Interviewer: How does a small helical binder grip a surface where greasy side chains lie among charged ones? Our target is a rubrerythrin diiron-binding domain-containing protein from Eubacteriales.

Target sequence: MAQTNYNDLEALKIAIRIEKRGEAFYSRATSLTSNKDTKAMLEELSVQEADHASTFQKIYNELSEKKHEFDDLYLYEPEVAAYLRAMGQAAVFPSDERLKEIMEHVVDIKEVLKIGVQAEKDSILFYTEMIINARYVEAKDAFRKLLKEEKKHLIDLQTKLNSYIYKS

Starting minibinder: SKEEIEELYEEYQRLQDEAFEIAEEMDNSGSYDPEAIREFREMFKEYVRVYIELEEAIEEFEEEED

This is the structural model for those sequences.
């Protein structure tokens, strides 16, 4: 009945969603700190996530112009597609509504940084699986580039989190 | 239950760390050989399963608190 058809286009849609949620997450996280260095870091992360989403939106648009040529040829295995779809829907970063709930109850920048660290690790694992599965070279190259950027994000977040743990 | 969520969260973090180490080895070596890919995918599938179970358990717990 329902198809869990997955290809590089669907994988790119999930990646764009992850990046957009990351943009919103880091943008809202800036309100939880008055520390100028931490706020600047979070603002830069938000901008980078937006740039990633825009770049991958362009790749998605280019590939979707060719979708009739490749839709059935490049489908992922159904089991993999089901897990990837479920993971993308569960949101590596919180949705806008859930983010509002978290921000209403979170009073500690350390907790927000911990959420960011976990989300970046989830993103790295997701993009690693995408690199393995991608059939179209442009998609594979995009996921490789995105993976490198998410590793930089993880390092920055972990370093900042450690600075707060040390100060306690 | 709260205990179930805590156990799932610990398992999620363990699987995340194990999958992350394999992914790092593949990326750092530049070698995506078939055995490494197979090992990563087995770990990744279990990680996603636990991730989904954790999200479902959290959602169920929050509904009971309503």
């Amino acid at each position: 009945m329902a198809q869990t058809n997955y290809n590089d286009l669907e994988a790119l849609k999930i990646a764009i969603r992850i990046e957009k949620r990351g943009e919103a997450f880091y943008s809202r996280a800036t309100s939880l700190t008055s520390n100028k260095d931490t706020k600047a870091m979070l603002e830069e992360l938000s901008v980078q996530e937006a740039d990633h989403a825009s770049t991958f939106q362009k790749i998605y648009n280019e590939l979707s112009e060719k979708k009739h040529e490749f839709d059935d040829l490049y489908l992922y295995e159904p089991e993999v597609a089901a897990y990837l779809r479920a993971m993308g829907q569960a949101a590596v970063f919180p949705s806008d509504e859930r983010l509002k709930e978290i921000m209403e109850h979170v009073v500690d920048i350390k907790e927000v940084l911990k959420i960011g660290v976990q989300a970046e690790k989830d993103s790295i694992l997701f993009y690693t699986e995408m690199i393995i599965n991608a059939r179209y070279v442009e998609a594979k190259d995009a996921f490789r580039k995105l993976l490198k950027e998410e590793k930089k994000h993880l390092i920055d977040l972990q370093t900042k989190l450690n600075s707060y743990i040390y100060k306690s | 239950s709260k205990e179930e969520i805590e156990e799932l969260y610990e398992e999620y973090q363990r699987l995340q760390d194990e999958a992350f180490e394999i992914a790092e080895e593949m990326d750092n070596s530049g070698s995506y050989d078939p055995e490494a890919i197979r090992e990563f995918r087995e770990m990744f599938k279990e990680y996603v399963r636990v991730y989904i179970e954790l999200e479902e358990a959290i959602e169920e717990f929050e509904e009971e608190e309503d």

Designer: It has to cover nonpolar patches while accommodating their polar neighbours. Every structure and binding effect we discuss is computed, not measured.

Interviewer: Each mutant is compared with the best so far, the working design. What does Y47V do in the binder's second helix?

Designer: It is predicted to impair binding. The tyrosine lies against target M87 and L125 and hydrogen-bonds to D122. Valine keeps no stable contact, presumably because it is short and lacks a hydroxyl.

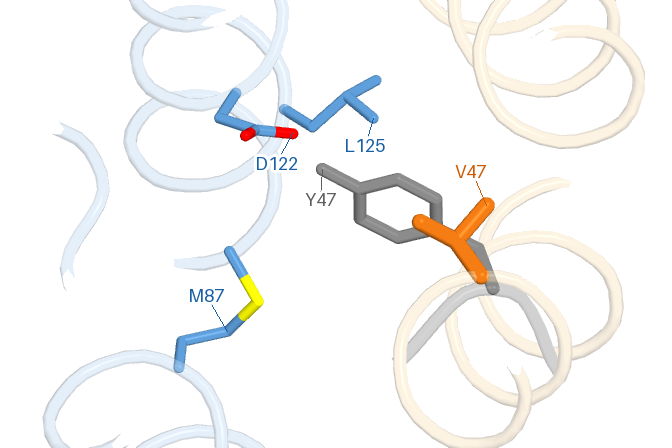
Y47V near target M87, D122 and L125, with the old side chain gray, the new one orange and target residues blue. Only one of the repeated predictions is pictured each time, with dashes for its possible hydrogen bonds; only those that persist from model to model count as bonds in the text.

Interviewer: And Q16L in the first helix, with K45N in the second?

Designer: That pair is expected to reduce affinity sharply. Leucine rests on target K121 and L125 but gives up glutamine's hydrogen bond to D122. Asparagine loses lysine's salt bridge to target E79. Either loss could matter.

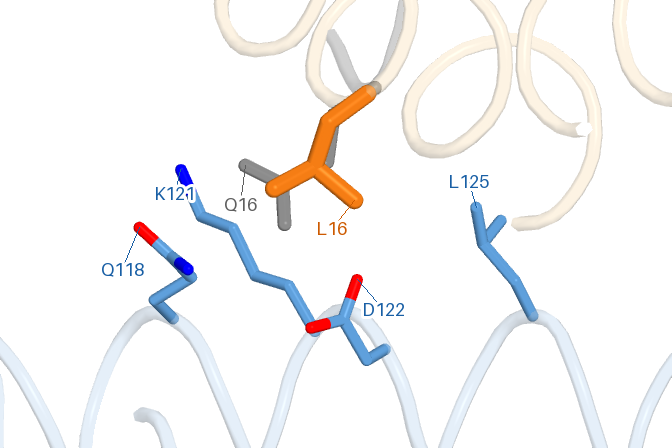
Q16L beside target Q118, K121, D122 and L125.

Interviewer: What about A19S, in the first helix?

Designer: Binding is predicted to diminish. Both side chains touch target L125, so the contacts don't explain it. A hydroxyl may be unwelcome against that nonpolar leucine.

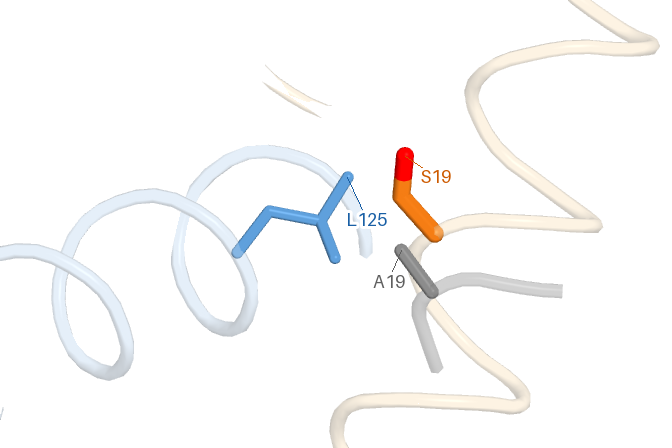
A19S next to target L125.

Interviewer: I58A, late in the second helix?

Designer: Expected affinity stays about the same. Isoleucine only grazes target R98, so alanine apparently has little to lose. We keep the starting design.

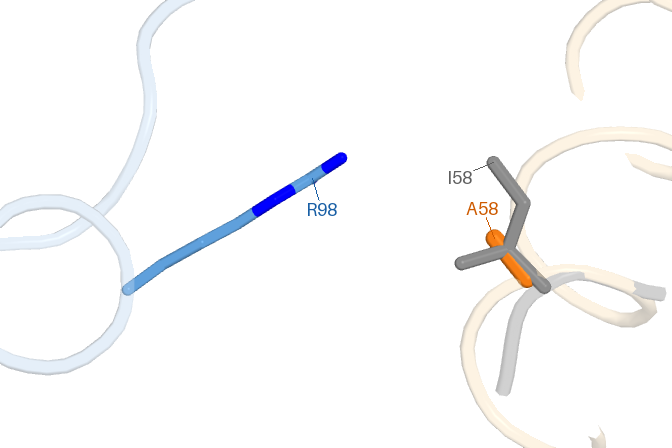
I58A near target R98.

Interviewer: How do F20L and V48M fare, one on each helix?

Designer: Together they are predicted to improve binding, and this mutant becomes the working design. Leucine retains phenylalanine's contacts with target I124 and L125, exchanging L154 for K121. Valine sat on target Y83, whereas methionine reaches A86, M87 and F126. Binder F44 also gains target M87. The flexible methionine may fill this patch better, but neither edit appears alone, so neither can take the credit.

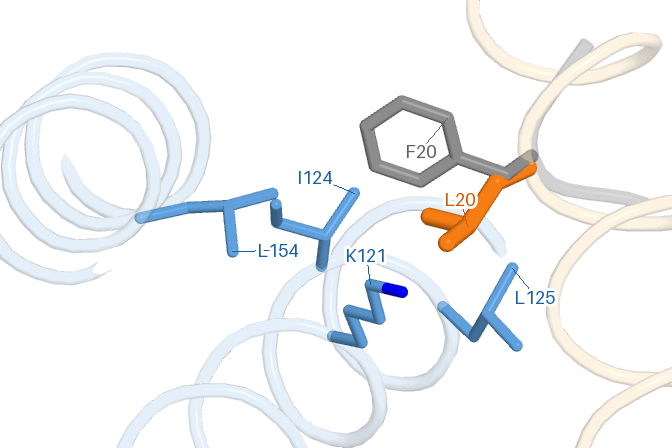
F20L among target K121, I124, L125 and L154.

Interviewer: What if Y51F removes a hydroxyl from the second helix?

Designer: Predicted binding is essentially unchanged, so tyrosine stays. The hydrogen bond to the backbone of target A91 disappears, but phenylalanine sits against A90 and A91. The ring may be enough here.

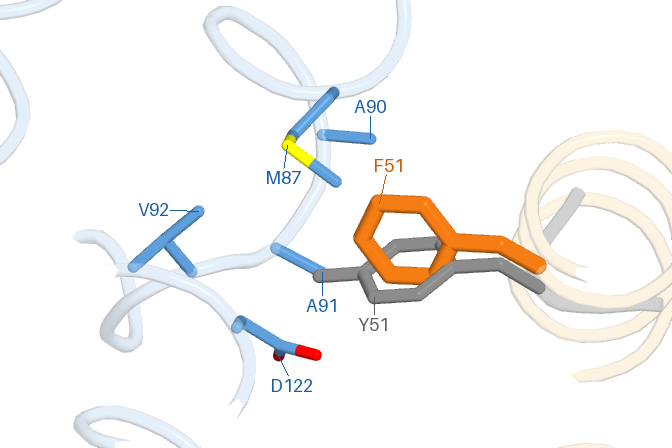
Y51F with target A90, A91, V92 and D122.

Interviewer: And D27H, toward the end of the first helix?

Designer: It is expected to leave affinity much as it is. Aspartate's salt bridge to target K151 gives way to hydrogen bonds with T128 and K151, plus packing against those residues and L147. The exchange seems even, and we retain aspartate.

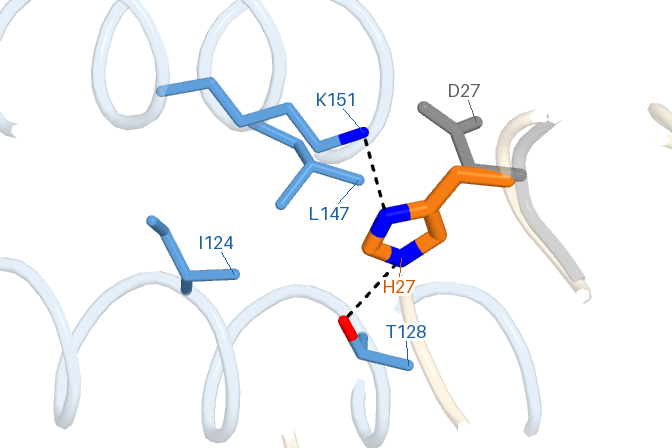
D27H near target T128, L147 and K151.

Interviewer: What happens with F40L in the second helix?

Designer: The edit is predicted to diminish binding. Phenylalanine spans target L125, T128, E129 and I132. Leucine loses L125 and merely brushes the others, suggesting that this spot needs a broad side chain.

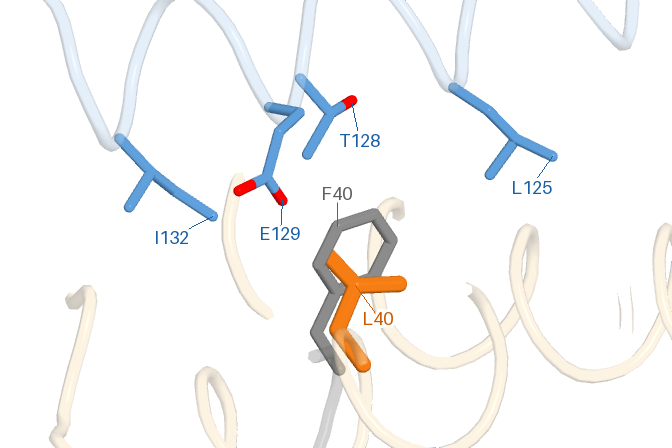
F40L facing target L125, T128, E129 and I132.

Interviewer: D17Q takes a charge off the first helix. What follows?

Designer: It is expected to enhance affinity, and we carry it forward. The salt bridge to target K121 fades to a glancing touch, and binder K45 loses its bridge to target E79. Meanwhile, binder Y51 gains hydrogen bonds to target D122 and the V92 backbone, and binder I52 meets target Q89. The binder may settle differently, though the local contacts don't explain why.

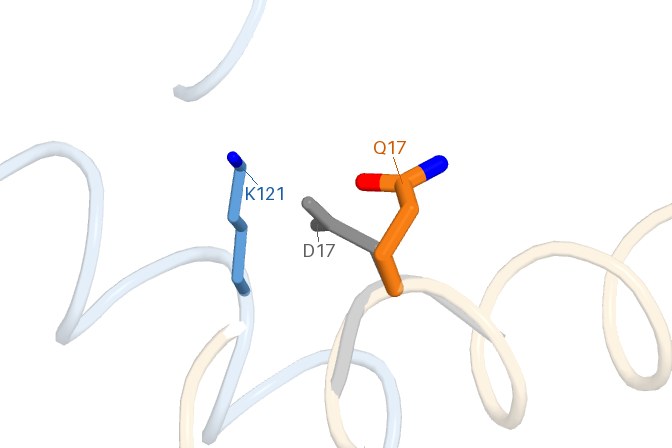
D17Q beside target K121.

Interviewer: What about I52T with E55I, both in the second helix?

Designer: The combination is predicted to impair binding. Isoleucine at 52 covers target Q89 and A90, while threonine only skims A86. At 55, glutamate's hydrogen bond to the backbone of target A91 goes, with nothing lasting in its place. Binder F44, Y47 and M48 also lose target F126. The edits' separate effects are unknown.

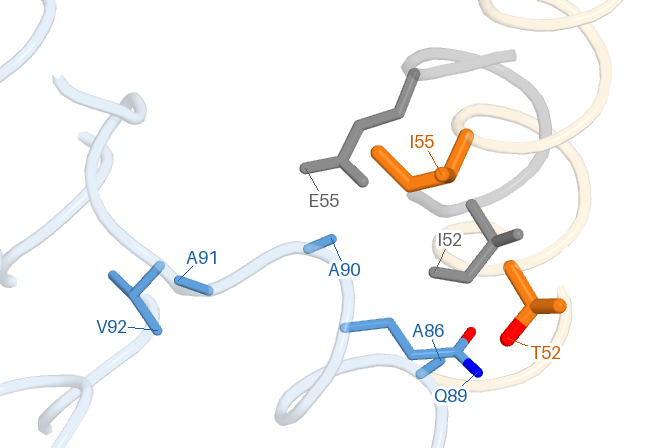
I52T and E55I near target A86, Q89, A90 and A91.

Interviewer: Suppose Q13A in the first helix accompanies Y47K?

Designer: Expected affinity is reduced. Q13 hardly reaches target Q118, and alanine has no stable partner. Lysine replaces tyrosine's hydrogen bond to target D122 with a salt bridge and keeps L125, but loses F126. Taken with Y47V, this suggests that the ring matters, although Q13A may contribute.

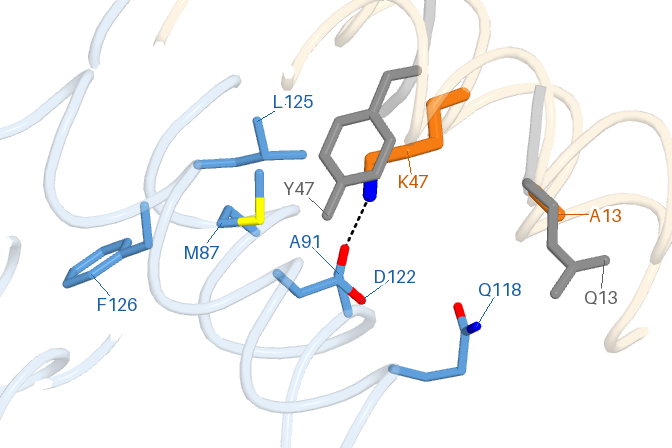
Y47K and Q13A with target Q118, D122, L125 and F126.

Interviewer: Back at position 17, what does Q17Y do?

Designer: It makes no appreciable difference to predicted binding, so glutamine remains. Tyrosine loses even the faint contact with target K121. Since both neutral residues fare similarly, shedding aspartate may matter more than what replaces it.

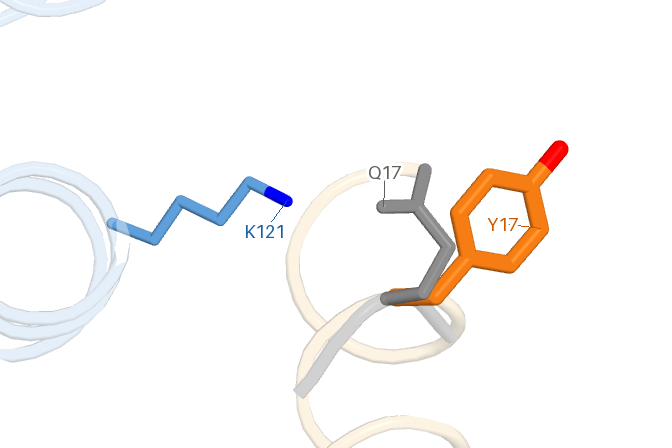
Q17Y near target K121.

Interviewer: And R41F in the second helix?

Designer: That is predicted to diminish binding. Arginine forms a salt bridge with target E129 and a hydrogen bond with N133. Phenylalanine can make neither and leans on target Y83 instead, apparently a poor trade. Binder Y51 also loses its bonds to target V92 and D122.

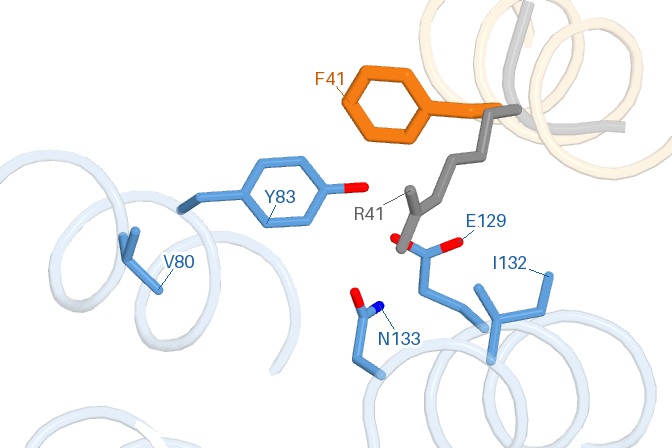
R41F among target Y83, E129 and N133.

Interviewer: How about I37F, early in that helix?

Designer: It is predicted to impair binding severely. Both residues contact target I132, but farther along, binder Y47 and M48 lose target F126, and binder Y51 loses its bond to target V92. The bulkier ring may shift the whole helix.

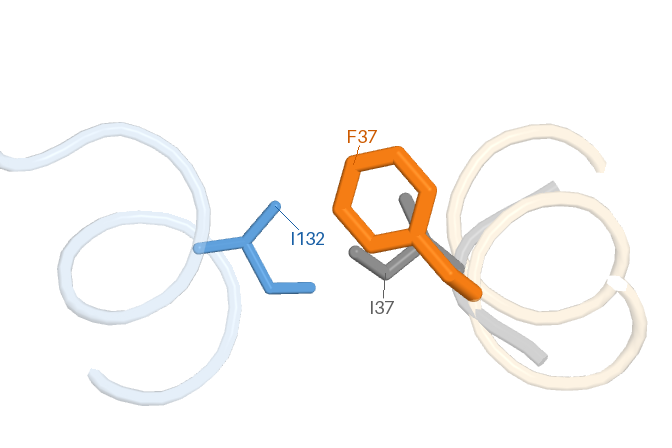
I37F against target I132.

Interviewer: What if I37G comes with Y32L, in the loop between the helices?

Designer: This mutant is expected to reduce affinity. Tyrosine covers target I131 and I132, and isoleucine also meets I132. Neither replacement holds a contact, which probably leaves that nonpolar patch exposed. Glycine could also loosen the helix, but we cannot separate the edits.

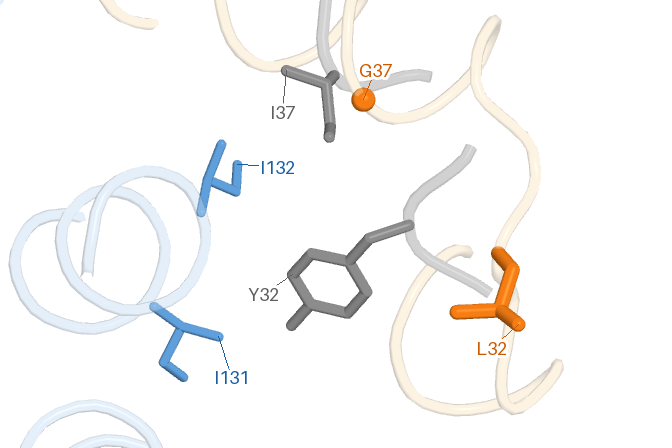
Y32L and I37G beside target I131 and I132.

Interviewer: And Y9W with L20I, both in the first helix?

Designer: Binding is predicted to diminish. Tryptophan settles against target Q118, which tyrosine scarcely reaches. Isoleucine keeps leucine's contacts with target K121 and L125 but loses I124, perhaps because it branches closer to the backbone. Binder Y51 also loses its bond to target D122. Either edit could be responsible.

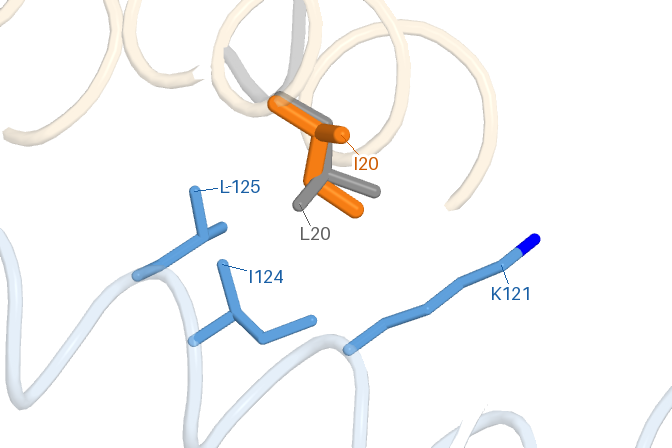
L20I with target K121, I124 and L125.

Interviewer: Which design comes out best overall?

Designer: The one carrying D17Q, F20L and V48M. Together they are predicted to boost binding greatly over the start, with a confidently modelled interface.

Final sequence: SKEEIEELYEEYQRLQQEALEIAEEMDNSGSYDPEAIREFREMFKEYMRVYIELEEAIEEFEEEED

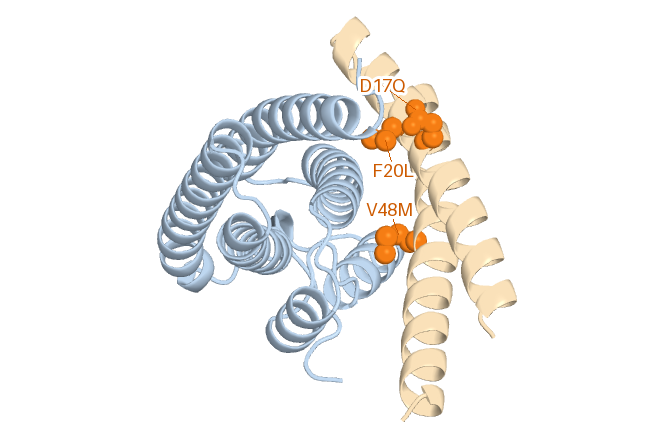
The final complex, with the target pale blue, the binder pale orange and side chains changed from the start as orange spheres.

Interviewer: So what does this target want from a binder?

Designer: The predictions favor close nonpolar packing along the target helix bearing L125 and I132. On the binder, that means a small alanine at 19, broad aromatics at 40 and 47, and isoleucine at 37, with Y32 and F44 adding cover. They favor L20 and M48 as a pair, with M48 reaching target M87 and F126.

Around that core, the preferred design has binder Y12, Q16, Y47 and Y51 hydrogen-bonding to target D122, and binder R41 pairing with target E129. Binder I52 and E55 hold the region around target A90. Position 17 does better neutral than as aspartate, while 27, 51 and 58 tolerate the replacements tried.

The predictions argue against shrinking the aromatics at 40 and 47, putting a ring at 37 or 41, or making 19 polar. They also disfavor giving up the polar side chains at 16 and 45 together.